# A minibinder for a bacterial deaminase-reductase domain protein

The target was a bacterial bifunctional deaminase-reductase C-terminal domain-containing protein from Candidatus Uhrbacteria.

Target sequence: MRTTLFMAMSLNGFIARPDGEEDFLSMAHWADYVRFAHMYGNVIFGRKTYEAVMNWTDHNGFDDLLGVTKIILSNDVNMEVPPEFVVLPSPHEAMHFLAESGFDHAFVCGGSQVNTAFLKEHLINEIILNIEPVLVGEGKRVFAEDDFLEKLTFTSKQERENGIVTLTYQTDAPEFEHHHH

Starting binder: MTELERLELMYDVYVEIYFMEKERYAEVAEKLAKGEIDPKLARKVLAYAKRNIEEYARRVEETFREIERVRQ

Predicted starting complex, target first:
């Protein structure tokens, strides 16, 4: 099973403001997010991302993800969530859940702590970045500060109409194996 | 982004999802008929895909009508 990390960021590398607001991210990024989530049939994100999207008033939010398996990574596994969400405490538990559910691809969409947890477990195979044509003065990065260095292989770039540049990289991480016999 | 541009973008997204779900339905139905998939799993996926086909067909129609309204 392969894992894709997908994030939008400012030109200078921020995925969110310090309070977690993602107000500078485009509708074009949301369209890509919805397309990928339906293509893979699942999405994995943190509690803060869940709360942020649930508070949107000018977008459909998770209503655009009907029928997508939605996994919240949180140590608060008893948090009250609608039935279409699954709360799991770790990257490995999310991967086991997806494999047992018949998925062959996992789709990870932040925030910083979730992305870092997956990276450190060597679970990310592909990174897709939508670079937004904005500068943000401070905020949250794609990955939290931690002790890692990962070499990437560039695979593609695409200019978008709205000034977004989409970049795709591969890691050297192995594919996740669910069962050994 | 203008209201019309937003509507046109989401229209395209809903059309793509509609066809993704139709393709998924056809593929799983074929595997079920050939005995290449667990029947219990296949029936769950088929029921799910059918509900999504209907929902996103409705959204395509609604979004198209809204595009026409804004263009007037």
């Amino acid at each position: 099973m392969r894992t894709t990390l997908f994030m939008a960021m400012s030109l200078n590398g921020f995925i969110a403001r310090p309070d977690g607001e993602e107000d500078f991210l485009s509708m074009a990024h949301w369209a890509d997010y919805v397309r990928f989530a339906h293509m893979y049939g699942n999405v994995i994100f943190g509690r803060k991302t869940y709360e942020a999207v649930m508070n949107w008033t000018d977008h459909n939010g998770f209503d655009d993800l009907l029928g997508v398996t939605k996994i919240i990574l949180s140590n608060d596994v008893n948090m009250e969530v609608p039935p279409e969400f699954v709360v799991l405490p770790s990257p490995h538990e999310a991967m086991h859940f997806l494999a047992e559910s018949g998925f062959d691809h996992a789709f990870v969409c932040g925030g910083s702590q979730v992305n870092t947890a997956f990276l450190k477990e060597h679970l990310i195979n592909e990174i897709i970045l939508n670079i937004e044509p904005v500068l943000v003065g401070e905020g949250k990065r794609v990955f939290a500060e931690d002790d890692f260095l990962e070499k990437l292989t560039f695979t593609s770039k695409q200019e978008r109409e709205n000034g977004i540049v989409t970049l795709t990289y591969q890691t050297d991480a192995p594919e996740f194996e669910h069962h050994h016999h | 982004m203008t209201e019309l541009e937003r509507l046109e973008l989401m229209y395209d997204v809903y059309v793509e999802i509609y066809f993704m779900e139709k393709e998924r339905y056809a593929e799983v139905a074929e595997k079920l008929a050939k005995g290449e998939i667990d029947p219990k799993l296949a029936r769950k996926v088929l029921a799910y895909a059918k509900r999504n086909i209907e929902e996103y067909a409705r959204r395509v129609e609604e979004t198209f009508r809204e595009i026409e309204r804004v263009r007037q």

All structures and binding effects described here came from a prediction model, not from laboratory measurements.

## Contacts along the two helices

The first variant carried R59Q in the binder's second helix, and predicted binding was weaker. Arginine had formed salt bridges with target D63 and D64 and a hydrogen bond to the D63 backbone. Glutamine only grazed D63 and L66, probably because it is too short and lacks the charge to engage this acidic loop. The starting design remained the incumbent, or best design so far.

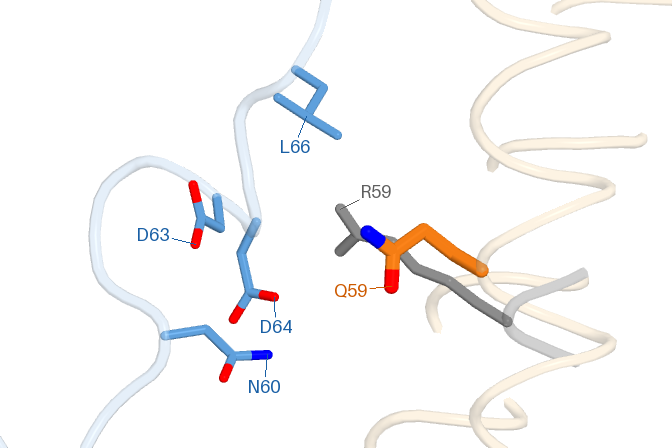
R59Q near target D63 and D64, with the old side chain gray, the new one orange and target residues blue. Dashes in these pictures mark polar contacts in a single prediction; the text counts only contacts that most of the models share.

I17Y, in the first helix, left the modelled interaction about as strong and was not kept. Isoleucine had rested against target H38, whereas tyrosine met L66 and G67 in a different binding pose. The larger ring may have required that shift.

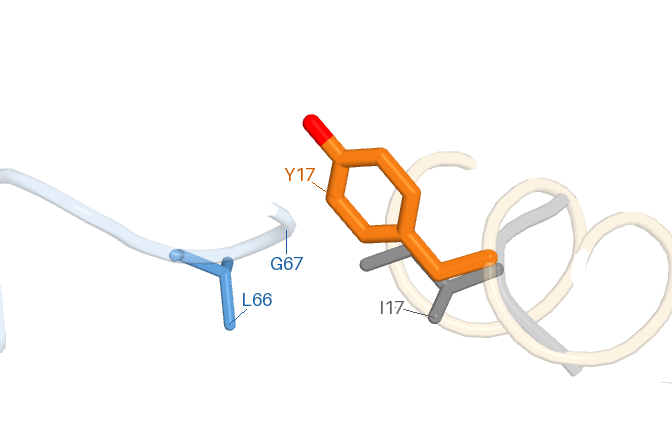
I17Y beside target L66 and G67, with the old binder laid onto the new pose.

With L9F, also in the first helix, the modelled interface deteriorated sharply, so leucine stayed. It had lain against target M27 and A31. Phenylalanine touched M27 and A28 instead, and binder V13 lost contact with target R35. A rigid ring was probably too bulky to sit well against this target helix.

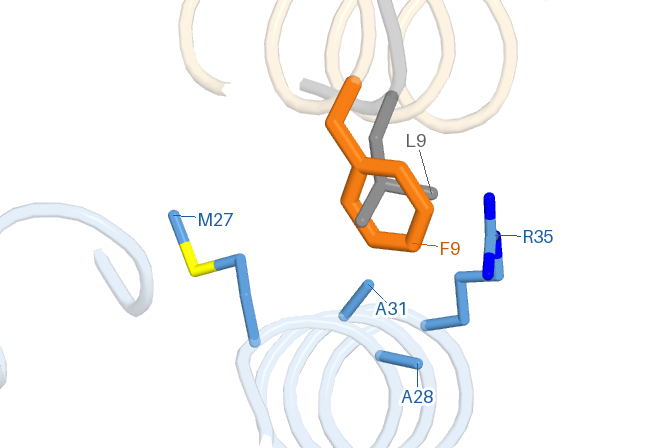
L9F with target M27, A28, A31 and R35.

## The second helix near target L66 and G67

Y48L was computed to be favorable and became the incumbent. Neither side chain touched the target consistently, although binder M10 now reached target W30. Any benefit seemed indirect, and the contacts did not reveal its cause.

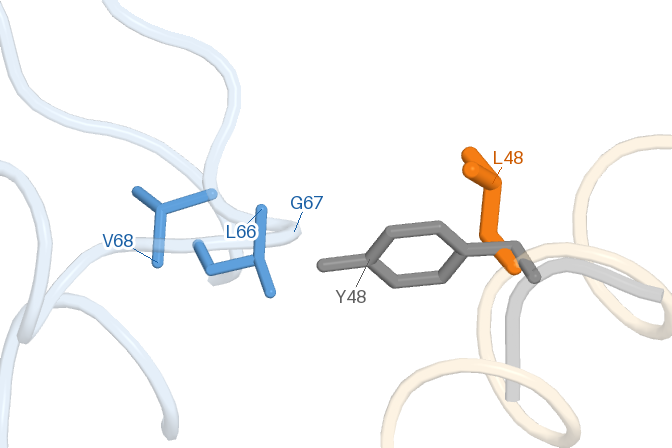
Y48L near target L66, G67 and V68.

Predicted binding strengthened again with N52G, which was carried forward. Asparagine had only brushed target L66 and G67, and glycine brushed just L66. In the first helix, however, V13 gained contact with target W30, I17 met V34, and E21 hydrogen-bonded to H38. Removing a side chain may have let the binder settle closer.

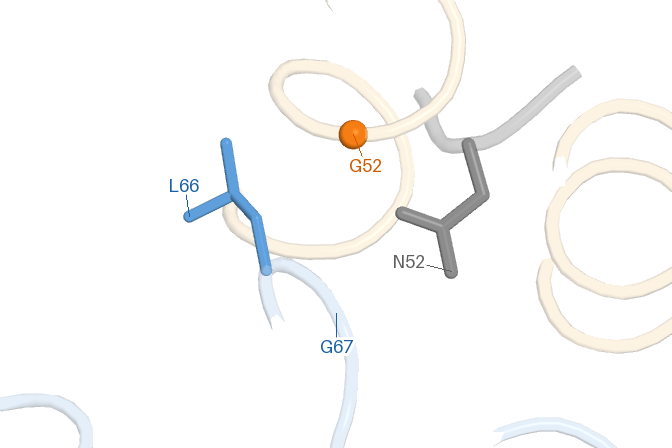
N52G beside target L66 and G67.

L48Q made no appreciable difference to predicted binding and was dropped. By now the binder's L48 leaned on target G67 and E84. Polar glutamine only skimmed that patch, and binder M10 and V13 lost target W30, apparently at little cost.

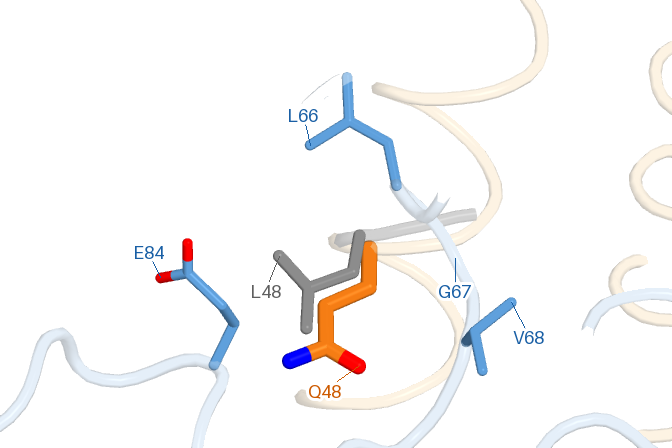
L48Q with target L66, G67, V68 and E84.

## The binder's N-terminal end

The modelled interface was much the same with M1V, so methionine stayed. Valine gave up the contact with target M27, suggesting that the binder's very first residue contributed little.

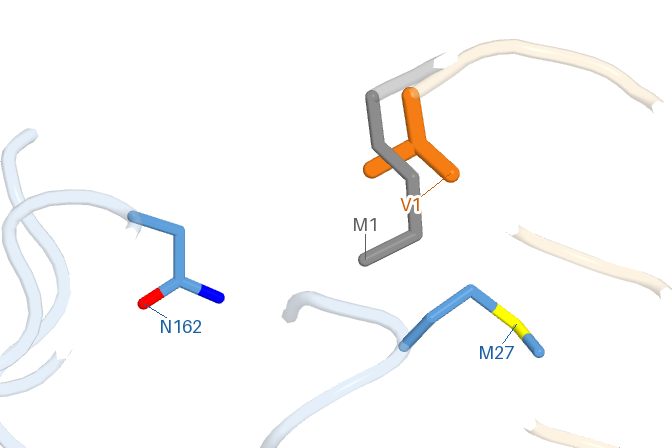
M1V near target M27 and N162.

R6I, early in the first helix, was also computed to be neutral and was not adopted. Arginine had lain along target M27, which the shorter isoleucine scarcely reached. Neither that contact nor the charge appeared essential.

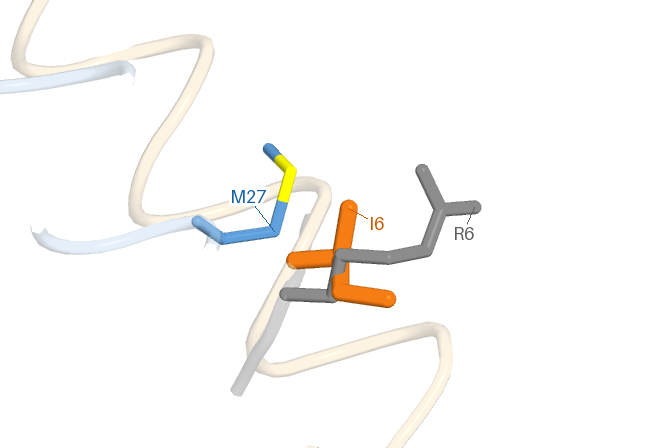
R6I beside target M27.

## Around the target's W30–H38 helix and neighboring loops

Together, V13M, Y14W, E21D and L41M left the binder about as likely to bind, by the model, and none was kept. M13 traded target W30 for R35 while retaining A31 and V34. W14, lacking tyrosine's hydroxyl, lost hydrogen bonds to target N60 and D64. D21 preserved the hydrogen bond to target H38, and M41, in the second helix, added target F97 to its S101 contact. Gains and losses may have cancelled.

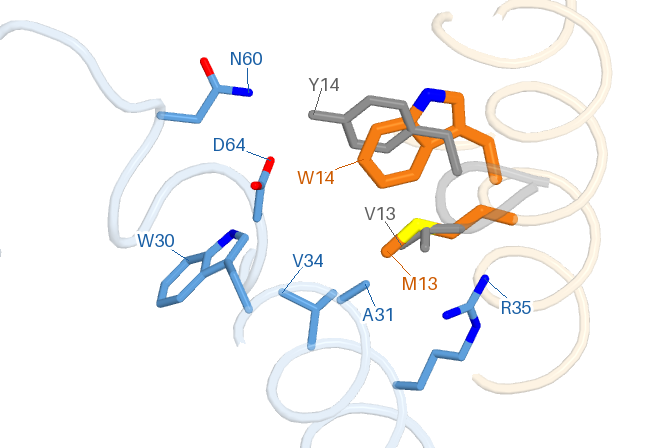
V13M and Y14W with target W30, A31, V34, R35, N60 and D64.

The modelled interaction got stronger with E16D and I17A, and this variant became the incumbent. Aspartate kept the salt bridge to target R35 on a shorter side chain. Alanine still touched target H38 but no longer V34, while binder Y14 gained packing against target D64. Smaller residues may have eased the fit, though neither mutation could be credited alone.

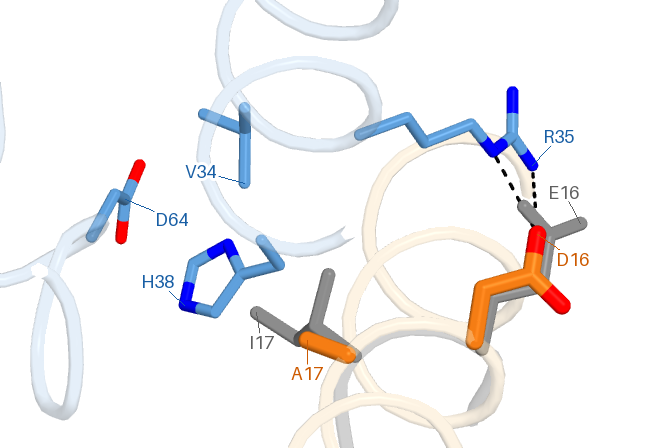
E16D and I17A with target V34, R35, H38 and D64.

Pairing I37M with Y56F did not noticeably change predicted binding, and both were set aside. In the binder's connecting loop, methionine met target S101 and G102 just as isoleucine had. In the second helix, F56 lost tyrosine's hydrogen bonds to target H38 and the D64 and L66 backbone, but lay against H38 and D64. The ring seemed to matter more than its hydroxyl.

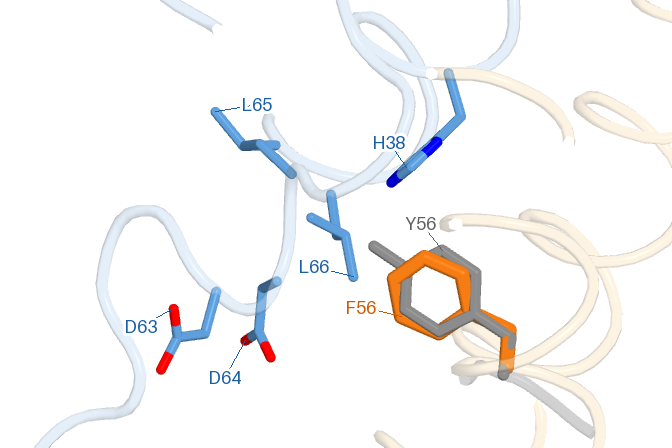
Y56F with target H38 and the D63–L66 segment.

The combination of Y14V, E21A, E55K and R59G made predicted binding far weaker and was discarded. V14, A21 and G59 all fell out of steady contact, giving up the tyrosine's hydrogen bonds to target N60 and D64, the glutamate's packing on H38 and G67, and the arginine's bonds to D63 and D64. K55 touched target D63 in place of L66. Losing the arginine plausibly contributed, given R59Q, but the blame could not be divided.

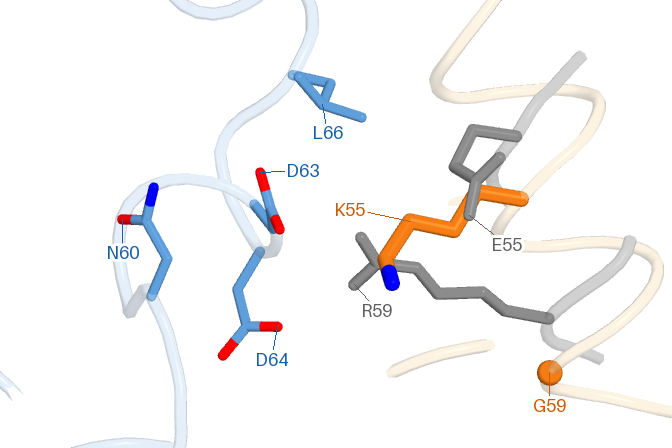
E55K and R59G with target N60, D63, D64 and L66.

Under E21S the modelled interface held roughly level, and the incumbent stood. Serine hardly reached target H38 and G67, where glutamate had rested, and binder R24 lost its hydrogen bond to the H38 backbone. A long acidic side chain thus seemed optional here.

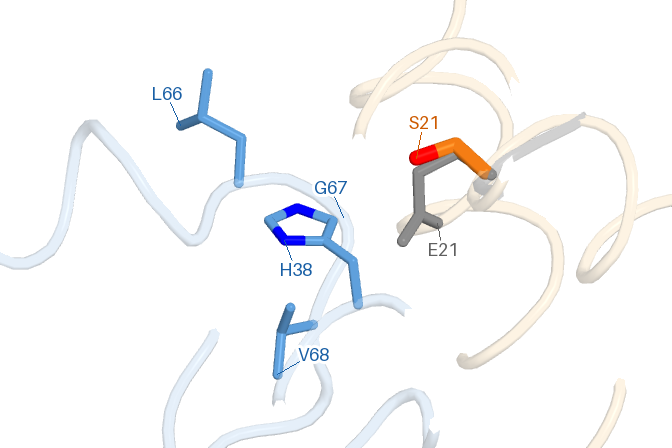
E21S near target H38, L66, G67 and V68.

V13E was computed to be strongly unfavorable, so valine was retained. It had nestled against target A31 and V34, whereas glutamate only grazed A31. Binder R6 and L9 also lost target M27. Placing a charge against this nonpolar patch, where it would have to shed water, probably unseated that end of the helix.

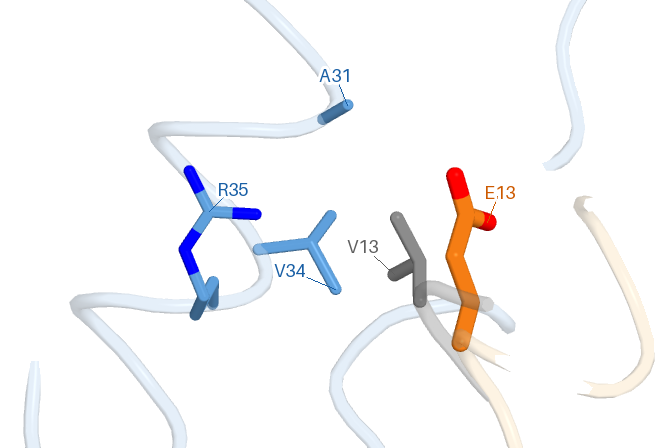
V13E with target A31, V34 and R35.

A17V left the modelled interaction essentially unchanged and was not carried forward. Valine kept alanine's contact with target H38 and added V34, but the extra nonpolar surface brought no evident benefit.

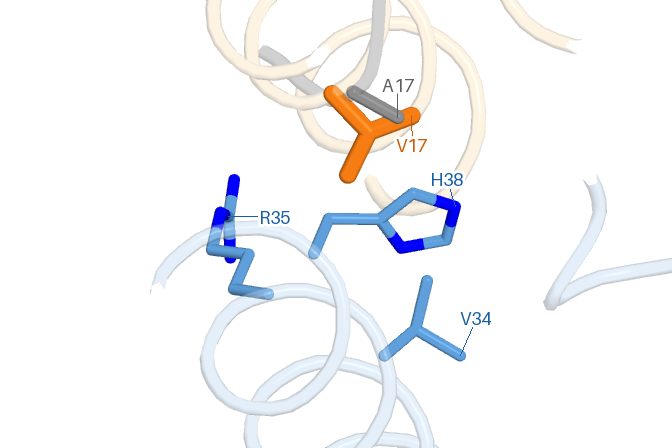
A17V with target V34, R35 and H38.

With M10I, M20G, R24N and Y56F, the binder was more likely to bind, by the model, and all four entered the incumbent. I10 added target W30 to methionine's M27 contact, and binder V13 and Y14 also met W30, although Y14 lost its hydrogen bonds to N60 and D64. G20 largely gave up methionine's contacts with target H38 and M39, while N24 preserved arginine's hydrogen bond to the H38 backbone. F56 again lay against H38 and D64 without hydrogen bonding. Better packing around W30 was a plausible explanation, but no mutation was isolated.

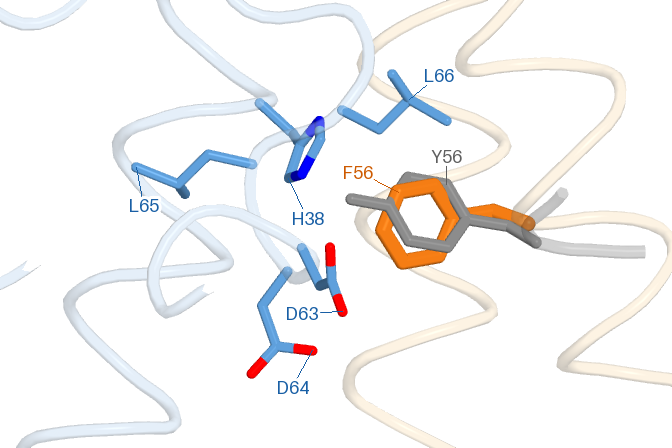
Y56F with target H38, D63, D64, L65 and L66.

## The connecting loop at target E100

The binder mutation D38S weakened predicted binding and was not kept. Aspartate had sat against target E100 despite their like charges, and the binder backbone there had hydrogen-bonded to both the backbone and side chain of E100. Serine retained only the backbone-to-backbone bond, and binder N24 lost its bond to target H38. Aspartate may have held the loop in a shape worth more than the repulsion cost.

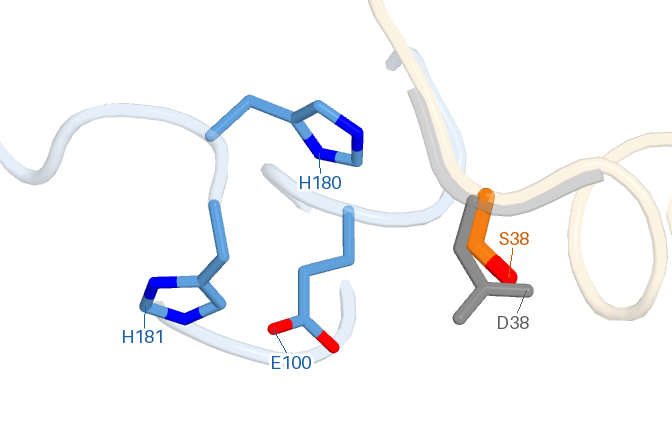
Binder D38S near target E100, H180 and H181.

## What this target favors

The best design combined M10I, E16D, I17A, M20G, R24N, Y48L, N52G and Y56F. Its predicted binding was far stronger than the starting design's, and the model was confident in its interface.

Final binder: MTELERLELIYDVYVDAYFGEKENYAEVAEKLAKGEIDPKLARKVLALAKRGIEEFARRVEETFREIERVRQ

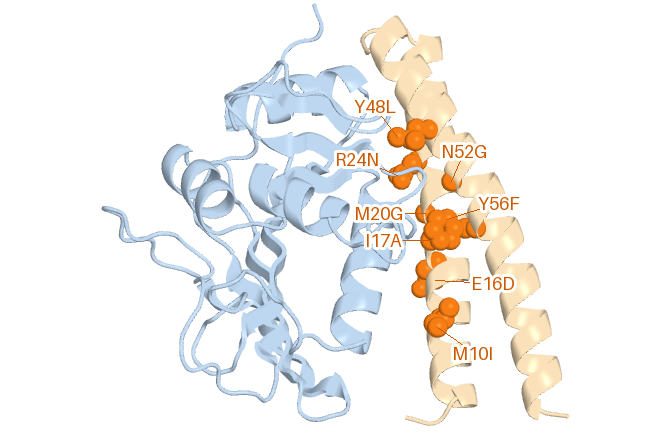
The final complex, with the target pale blue, the binder pale orange and side chains that differ from the start as orange spheres.

The predictions favored aliphatic side chains at binder positions 9, 10 and 13, covering target M27, W30, A31 and V34. On the polar side, they favored arginine at 59 for the target's D63–D64 loop and aspartate at 38 beside target E100. The best design also had an acid at 16 facing target R35 and an aromatic ring at 56 against target H38, with no apparent need for a hydroxyl.

Less bulk often suited the model, with leucine replacing tyrosine at binder position 48, glycine at 52 and, alongside other mutations, small residues at 17 and 20. Positions 1, 6 and 21 tolerated the single mutations tried. The predictions argued against a bulky ring at 9, a negative charge at 13, serine at 38 and giving up the arginine at 59.